Mutating an antibody Fv against 3-hydroxydecanoyl-[acyl-carrier-protein] dehydratase

The target was 3-hydroxydecanoyl-[acyl-carrier-protein] dehydratase from Pseudomonadota: MVDKRNSYKKEDLDASGRGKLFGENGPPLPSGNMLMMDRITTMTESGGNYDKGFIEAEFDIKPDLWFFSCHFTNDPVMPGCLGLDAMWQLVGFYLGWLGGKGKGRALGVGEVKFTGQVLPTAKKVTYRIHLKRVINRKLIMGVADGEVLVDDKCIYTAKDLKVGLFQDTSSF

The starting Fv, numbered sequentially along each chain, was: VH: EVQLQQSGAELVKPGASVKLSCTASGFTLSSNRMHWVKQRPEQGLEWIGRINVSEGYIRYDPKFQGKATITADTSSNSAYLQVSSLTSEDTAVYYCAREEQYDEEDSYWGQGTSVTVSS VL: DIQMTQTTSSLSASLGDRVTISCRASQDIEKYLNWYQQKPDGTVKLLIYYHADLQSGVPSRFSGSGSGTDYSLTISNLEQEDVATYFCQQDFIKYTTFGGGTKLEIK

Computed backbone of the complex, before any changes:
């Protein structure tokens, strides 16, 4: 039985990365430098644009974050793909939060638009995830739309983010 | 086995209220969405609303806002529908249905409760 | 609200026939469309979800198709047990709505 809360602190997300939040077979978040959020501030089964679930998470921006020194030298900017990956991380987390078992894998996204950037001078990135469907057949899969905001300005949108949970990944 | 057992038929007078029950067996209502659907004689299906039982979150079709009240009681594993200020338009069969968190096998419907509003 | 229209309210066919039941949404519902069967005794069961995916235990003679605003349910090789009323339902956004139903009878 998962510890199903409506919010999670950094230490909880770190525990998820170690496989210690949603049980032995629950999907972990990434750990270390690949964990793209510091907290989940809202986590519900209702609400969102489709009234089928909602996640809001935050990532504190600091000038010394690892990607600013290498992406790019003398032109620091957060890679857009990390914002996209953060949205997939949250969909996978939601599946585990519902009690789903397996190893999480991004399965795709429909449309992604990048219309702004995250510079070292930003304070905070906010992710919003609007669940559309959770499917449980041979594969547990979540489908959601997502938004990335920097200091309250929307800079990325994603439609039909898809994440699946797999018991066996050997055939990938 | 998953089952939704609904309360028995009701004969009620105009202006009264009725409270219908839907009791789950084979699963717990917590972490489920429960729906109520109305079907008047020889008519189609009308969605009344849904409740997310664990969050206590309820959404109604605007036509039923103020007319219908959906509740749940996790200790009795039951969902309820109250219909107030009954008129002949409320004579119908009322169904409860489970919406699964996952799409597999779990849009399960109760047997329906017949409500007749008669003076 | 998203309106769901089934223009055919009643349909008669013979055993073994292929029948198609249509459903139209008032706006794009992105394939979030389900089909339900209501038997004469009132029993309601899900047949098809997400426009074309067959629910577990449903015979393969049932199939769904469509996109955007236009969807259909096809029953091939019609059997006596298929006598029922068939409803489409959108579950795309906050409110769910049903079509008016198509009653299928065997001549």
């Amino acid at each position: 039985m998962v510890d199903k809360r409506n919010s999670y602190k950094k230490e909880d997300l770190d525990a998820s990365g170690r496989g210690k939040l949603f049980g032995e077979n629950g999907p972990p978040l990434p750990s270390g430098n690949m964990l793209m959020m510091d907290r989940i501030t809202t986590m519900t089964e209702s609400g969102g644009n489709y009234d089928k679930g909602f996640i809001e998470a935050e990532f504190d921006i600091k000038p010394d974050l690892w990607f600013f020194s290498c992406h790019f030298t003398n032109d620091p900017v957060m890679p857009g793909c990390l914002g996209l990956d953060a949205m997939w991380q949250l969909v996978g987390f939601y599946l585990g939060w519902l009690g789903g078992k397996g190893k999480g894998r991004a399965l795709g996204v429909g449309e992604v638009k990048f219309t702004g950037q995250v510079l070292p001078t930003a304070k905070k990135v906010t992710y919003r995830i609007h669940l559309k469907r959770v499917i449980n057949r041979k594969l547990i899969m979540g489908v959601a739309d997502g938004e990335v905001l920097v200091d309250d300005k929307c800079i990325y949108t994603a439609k039909d983010l898809k994440v699946g949970l797999f018991q066996d990944t050997s055939s990938f | 086995e998953v089952q939704l057992q609904q309360s028995g038929a009701e004969l009620v007078k105009p202006g009264a209220s009725v409270k219908l029950s839907c009791t789950a067996s084979g699963f717990t209502l917590s972490s489920n969405r429960m729906h109520w659907v109305k079907q008047r004689p020889e008519q189609g299906l009308e969605w009344i609303g849904r409740i997310n039982v664990s969050e206590g979150y309820i959404r109604y079709d605007p036509k039923f806002q103020g007319k219908a009240t959906i509740t749940a009681d996790t200790s009795s594993n039951s969902a309820y529908l109250q219909v107030s200020s009954l008129t002949s338009e409320d004579t119908a069969v009322y169904y409860c249905a489970r919406e699964e968190q996952y799409d597999e096998e779990d849009s399960y419907w109760g047997q329906g409760t017949s409500v007749t509003v008669s003076s | 609200d998203i309106q769901m229209t089934q223009t055919t309210s009643s349909l008669s066919a013979s055993l073994g026939d292929r029948v198609t039941i249509s459903c139209r949404a008032s706006q794009d519902i992105e394939k979030y469309l389900n089909w339900y069967q209501q038997k004469p005794d009132g029993t309601v069961k899900l047949l098809i979800y997400y426009h074309a995916d067959l629910q577990s235990g449903v015979p393969s003679r049932f199939s769904g198709s469509g996109s955007g605003t236009d969807y259909s349910l096809t029953i091939s090789n019609l059997e006596q047990e298929d006598v029922a009323t068939y409803f489409c339902q959108q579950d795309f956004i906050k409110y769910t709505t049903f079509g008016g139903g198509t009653k299928l009878e065997i001549k």

All structures and binding effects were predicted by computation, and none was measured.

The first candidate combined heavy-chain Y102->S with light-chain Q55->D and D91->W, and its predicted recognition of the target was poorer than that of the starting design, which remained the reference. In CDR-H3, Y102 had rested against target V134, N136 and I140, whereas serine only grazed N136 and R137. Light-chain D55 turned a hydrogen bond with target R137 into a salt bridge, but W91 merely lay against target R133, giving up a salt bridge there and a backbone hydrogen bond to target K52. The pose also shifted, making blame hard to assign.

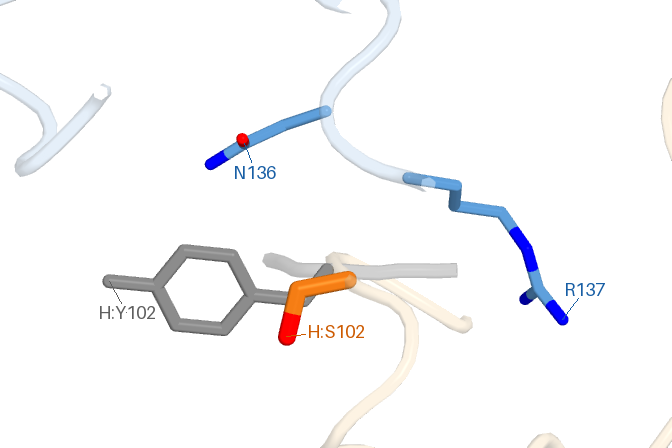
Heavy-chain Y102->S near target N136 and R137, with the old binder laid onto the new pose, the old side chain gray, the new one orange and target residues blue. The close-ups each come from a single predicted structure, whose polar contacts are dashed; the text counts only contacts that most of the models share.

The light-chain I93->Q and K94->H candidate showed essentially unchanged predicted binding. In CDR-L3, glutamine met target Y50 as isoleucine had, while position 94 moved from target D51 to N49. Neither original side chain seemed essential, and the reference was kept.

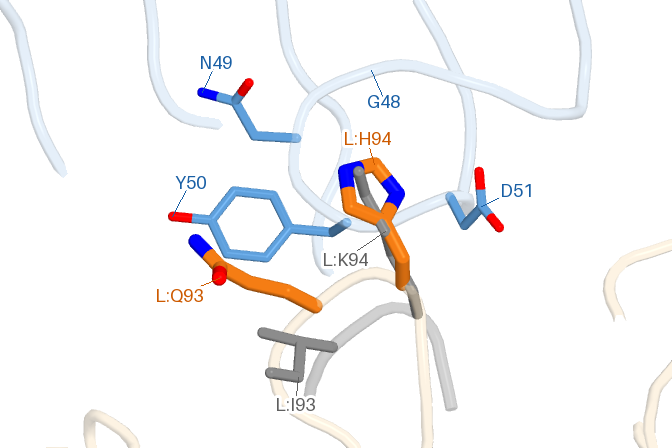
Light-chain I93->Q and K94->H beside target N49, Y50 and D51.

Judged against the reference, the light-chain Y32->F candidate had a looser predicted hold and was dropped. Without its hydroxyl, this CDR-L1 ring still lay against target K132 and R133 and also reached K52. Elsewhere, heavy-chain N52 lost its hydrogen bond to target E45. The hydroxyl may have suited these charged surroundings, but the local contacts did not explain the loss.

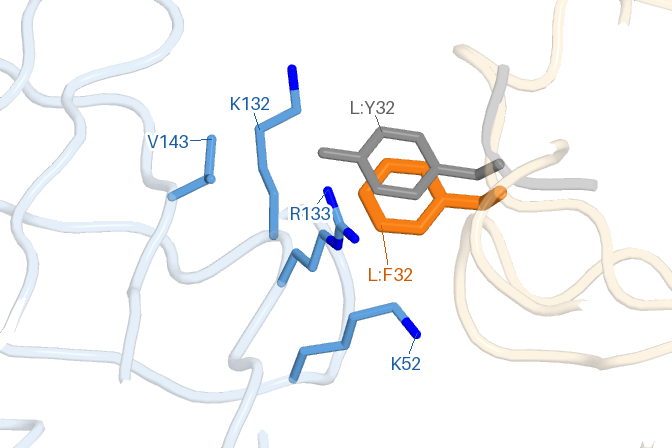
Light-chain Y32->F among target K52, K132, R133 and V143.

When light-chain D91->N was introduced into the reference, predicted binding improved. The neutral CDR-L3 residue kept the backbone hydrogen bond to target K52 but lost the salt bridge to R133, and heavy-chain Q101 gained a hydrogen bond to the backbone of target E45. Perhaps stripping water from the aspartate had cost more than its salt bridge repaid. This candidate became the reference.

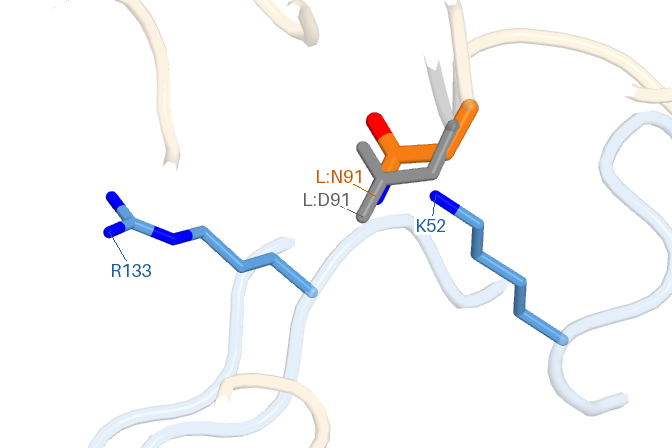
Light-chain D91->N beside target K52 and R133.

With light-chain E30->Y, Y32->W and N91->S, predicted recognition was far poorer than in the reference. The complex could not be modelled reliably, so the new contacts were unknown. E30 had formed salt bridges with target K132 and K159, and removing that charge while enlarging two CDR-L1 residues may have spoiled the fit. None of the mutations was kept.

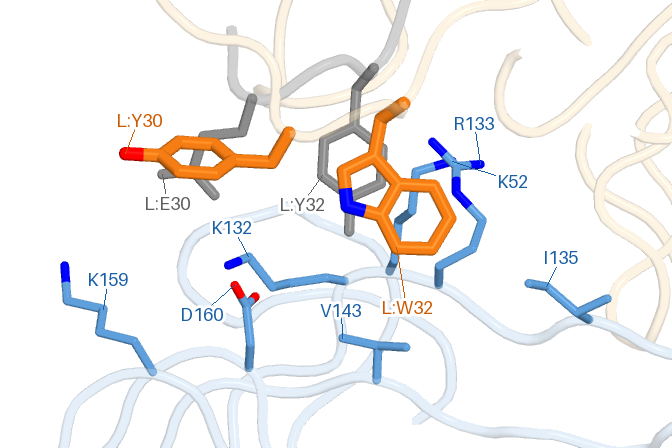
Light-chain E30->Y and Y32->W with target K132, R133, K159 and D160.

The candidate carrying heavy-chain R33->N with light-chain Y50->T and F92->Y showed much poorer predicted binding and was discarded. In CDR-H1, R33 had hydrogen-bonded to the backbone of target E45 and K52, while the shorter asparagine found no lasting partner. Light-chain T50 hardly reached target R133, against which the tyrosine had rested, though light-chain Y92 still met target Y50. Lost reach at the two shortened positions was a plausible cause.

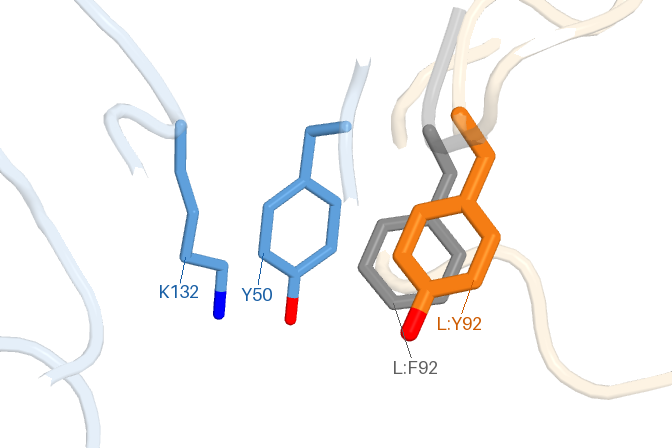
Light-chain F92->Y near target Y50 and K132.

Against the reference, heavy-chain Y57->E with light-chain Y32->F and N91->E gave a far looser predicted hold. No dependable pose emerged, and the reference stood. In CDR-H2, Y57 had contacted target S46 and hydrogen-bonded to D51, so a glutamate there may have been repelled by that aspartate. Y32->F had also been unfavorable alone.

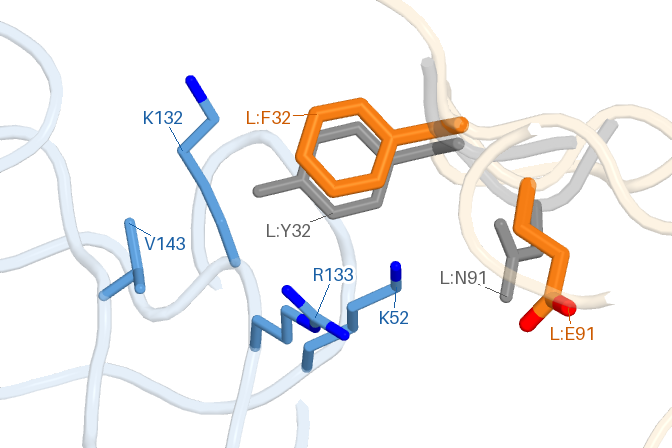
Light-chain Y32->F and N91->E, laid onto the earlier design's pose, near target K52, K132 and R133.

When heavy-chain E55->H and Y102->Q were introduced, predicted binding weakened greatly, and neither was retained. In CDR-H2, E55 had hydrogen-bonded to target S46 and the backbone of E45 and S46, while Y102 had covered a largely nonpolar patch including target L98, V134 and I140. Either loss could have mattered, but the new placement was too uncertain to tell.

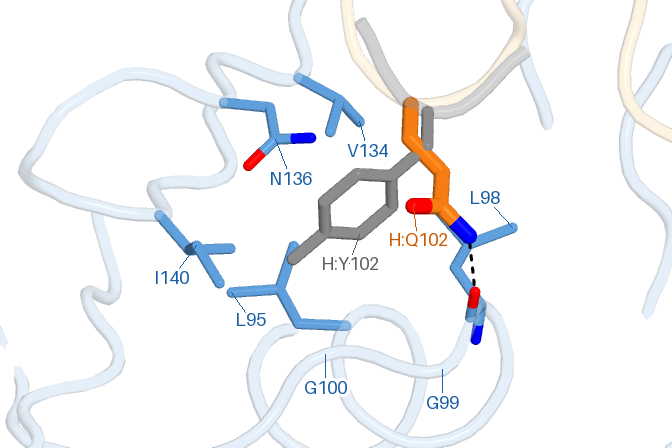
Heavy-chain Y102->Q with target L98, V134, N136 and I140.

In the heavy-chain R33->L and Y102->A candidate, predicted recognition was far poorer than in the reference. Leucine, unable to donate arginine's side-chain hydrogen bonds, made no stable contact, and alanine only brushed target L98, V134 and N136. This second setback involving R33 suggested that its bonds to the target backbone mattered, without isolating them. The candidate was set aside.

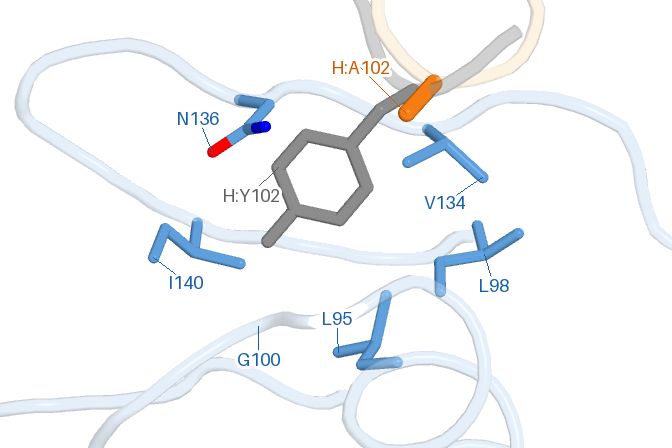
Heavy-chain Y102->A facing target L98, V134, N136 and I140.

The heavy-chain N52->G and E55->M candidate showed poorer predicted binding and was not kept. Glycine gave up the hydrogen bond to target E45, and methionine left target T44, E45 and S46 for K4, R5 and W97. New hydrogen bonds formed elsewhere, but the original CDR-H2 network appeared to be worth more, even though it placed heavy-chain E55 near the like charge of target E45.

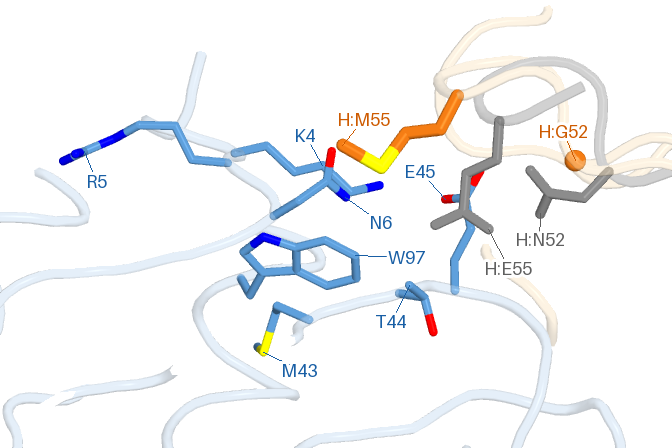
Heavy-chain N52->G and E55->M with target K4, R5, T44, E45 and W97.

Compared with the reference, the candidate with heavy-chain R33->Q and D106->P and light-chain Y50->W had a much looser predicted hold. It yielded no trustworthy pose and was dropped. D106 had scarcely touched target R137, but proline could have distorted CDR-H3. Losing R33 or crowding target R133 with tryptophan were other possible causes.

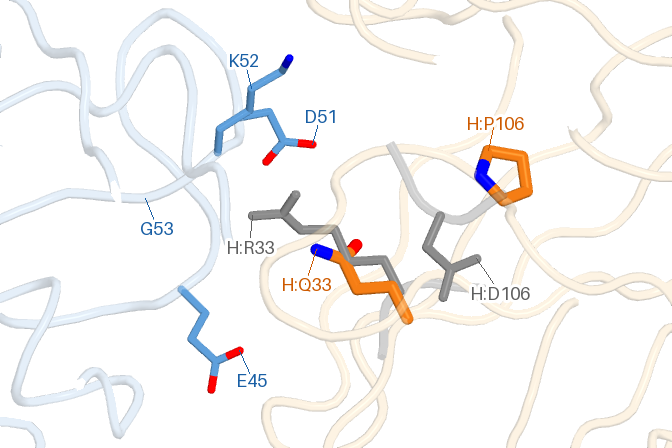
Heavy-chain R33->Q and D106->P with target E45, D51, K52 and G53.

When heavy-chain Q101->I and E104->D were introduced into the reference, predicted binding improved. Isoleucine lost a hydrogen bond to the backbone of target E45 but stayed against that residue and added nonpolar contact with L98. E104 had simply leaned on target R133, whereas D104 also contacted V134 and hydrogen-bonded to its backbone, including a main-chain to main-chain bond. Either mutation may have seated CDR-H3 more snugly, and both entered the reference.

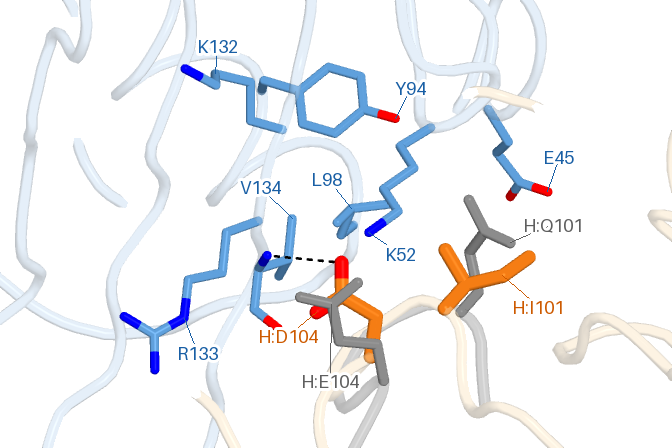
Heavy-chain Q101->I and E104->D near target E45, L98, R133 and V134.

With heavy-chain R33->D, Y102->T and D104->A, predicted recognition was poorer than in the reference, which was retained. Aspartate made no persistent contact where arginine had bound the target backbone, and threonine kept only target L98 from the tyrosine's patch. Alanine preserved the main-chain pairing with target V134 but lost the other contacts of D104, suggesting that the pairing itself needed no polar side chain.

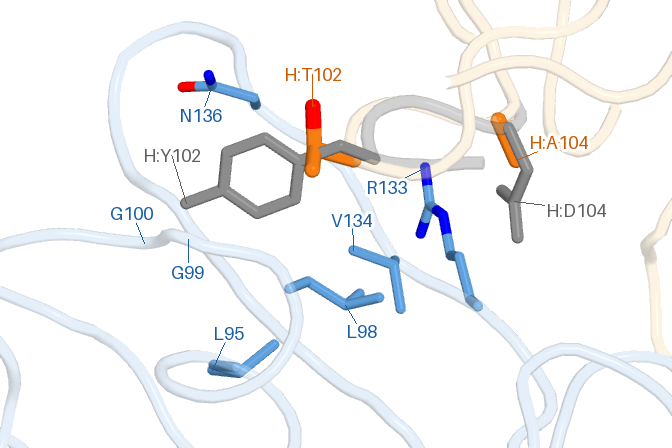
Heavy-chain Y102->T and D104->A beside target L98, R133, V134 and N136.

The candidate combining heavy-chain Y102->R and D104->T with light-chain F92->L showed better predicted binding and became the reference. Arginine touched only target L98, so the tyrosine's broad contact was dispensable here. Threonine kept both hydrogen bonds to target V134 without carrying a charge, and leucine replaced phenylalanine against target Y50. Heavy-chain R33 and E105 gained packing against target K52 and I135, respectively, which may have helped, but no single mutation could be credited.

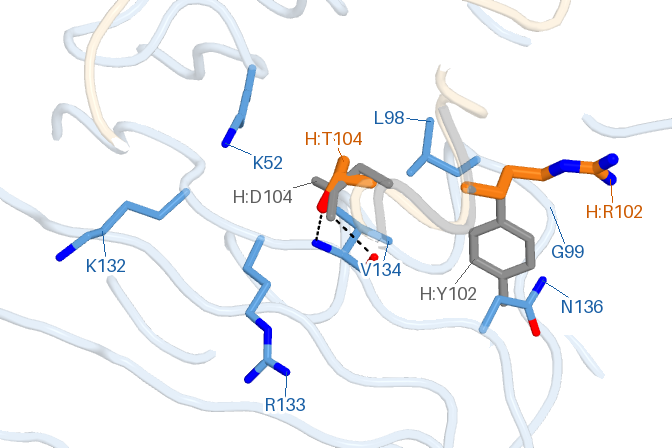
Heavy-chain Y102->R and D104->T with target K52, L98, R133 and V134.

Judged against the reference, the heavy-chain Y57->F and R102->Q candidate's predicted hold was about the same. Phenylalanine stayed against target S46 but lost D51, while glutamine hydrogen-bonded to target N136 and the backbone of L98. Heavy-chain D103 lost its bond to the backbone of target N136. Gains and losses may have cancelled, and the reference was unchanged.

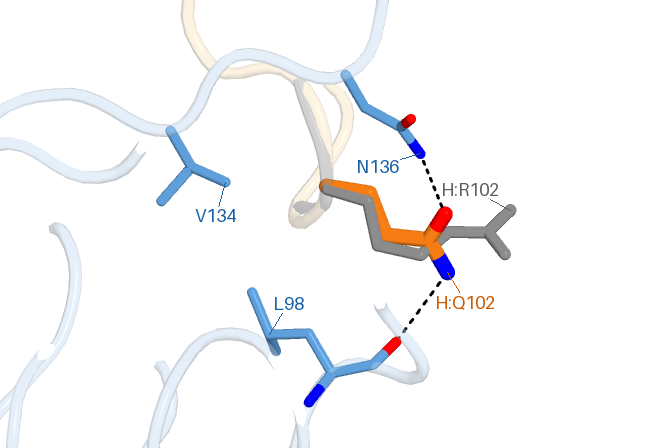
Heavy-chain R102->Q near target L98, V134 and N136.

The best design carried heavy-chain Q101->I, Y102->R and E104->T with light-chain D91->N and F92->L, and was predicted to bind far better than the start: VH: EVQLQQSGAELVKPGASVKLSCTASGFTLSSNRMHWVKQRPEQGLEWIGRINVSEGYIRYDPKFQGKATITADTSSNSAYLQVSSLTSEDTAVYYCAREEIRDTEDSYWGQGTSVTVSS VL: DIQMTQTTSSLSASLGDRVTISCRASQDIEKYLNWYQQKPDGTVKLLIYYHADLQSGVPSRFSGSGSGTDYSLTISNLEQEDVATYFCQQNLIKYTTFGGGTKLEIK

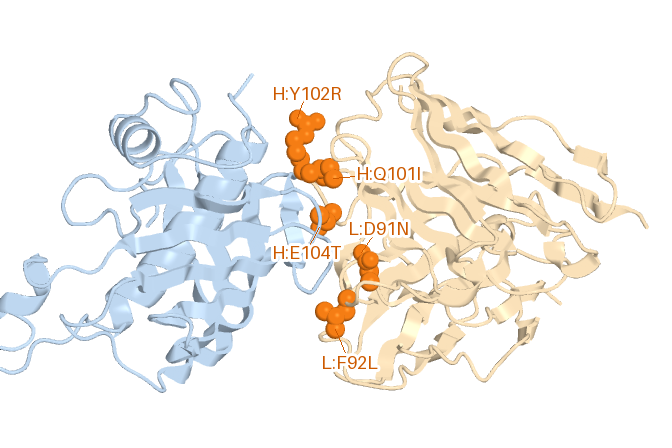
The whole final complex, with the target pale blue, the binder pale orange and side chains that differ from the start as orange spheres.

Overall, the predictions favored a polar heavy-chain grip on target residues E45 to K52: R33 reaching the backbone, N52, S54 and E55 supplying hydrogen bonds, and R50 and R59 pairing with target D51. In CDR-H3, they favored nonpolar I101 together with a short polar residue at 104 against the backbone of target V134. Position 102 accepted tyrosine, arginine or, in one setting, glutamine, while small residues appeared only in losing combinations.

The target's basic patch was met by acids, with light-chain E30 at K132 and K159, light-chain D53 and heavy-chain E105 at R133, and heavy-chain D103 at R137. Alongside them, the predictions favored light-chain tyrosines at 32 and 50, neutral asparagine over aspartate at 91, and a nonpolar residue at 92 against target Y50. They argued against removing the light-chain Y32 hydroxyl and, on the weaker evidence of combined mutations, against replacing heavy-chain R33 or E55 or light-chain E30, or placing an acid at heavy-chain 57.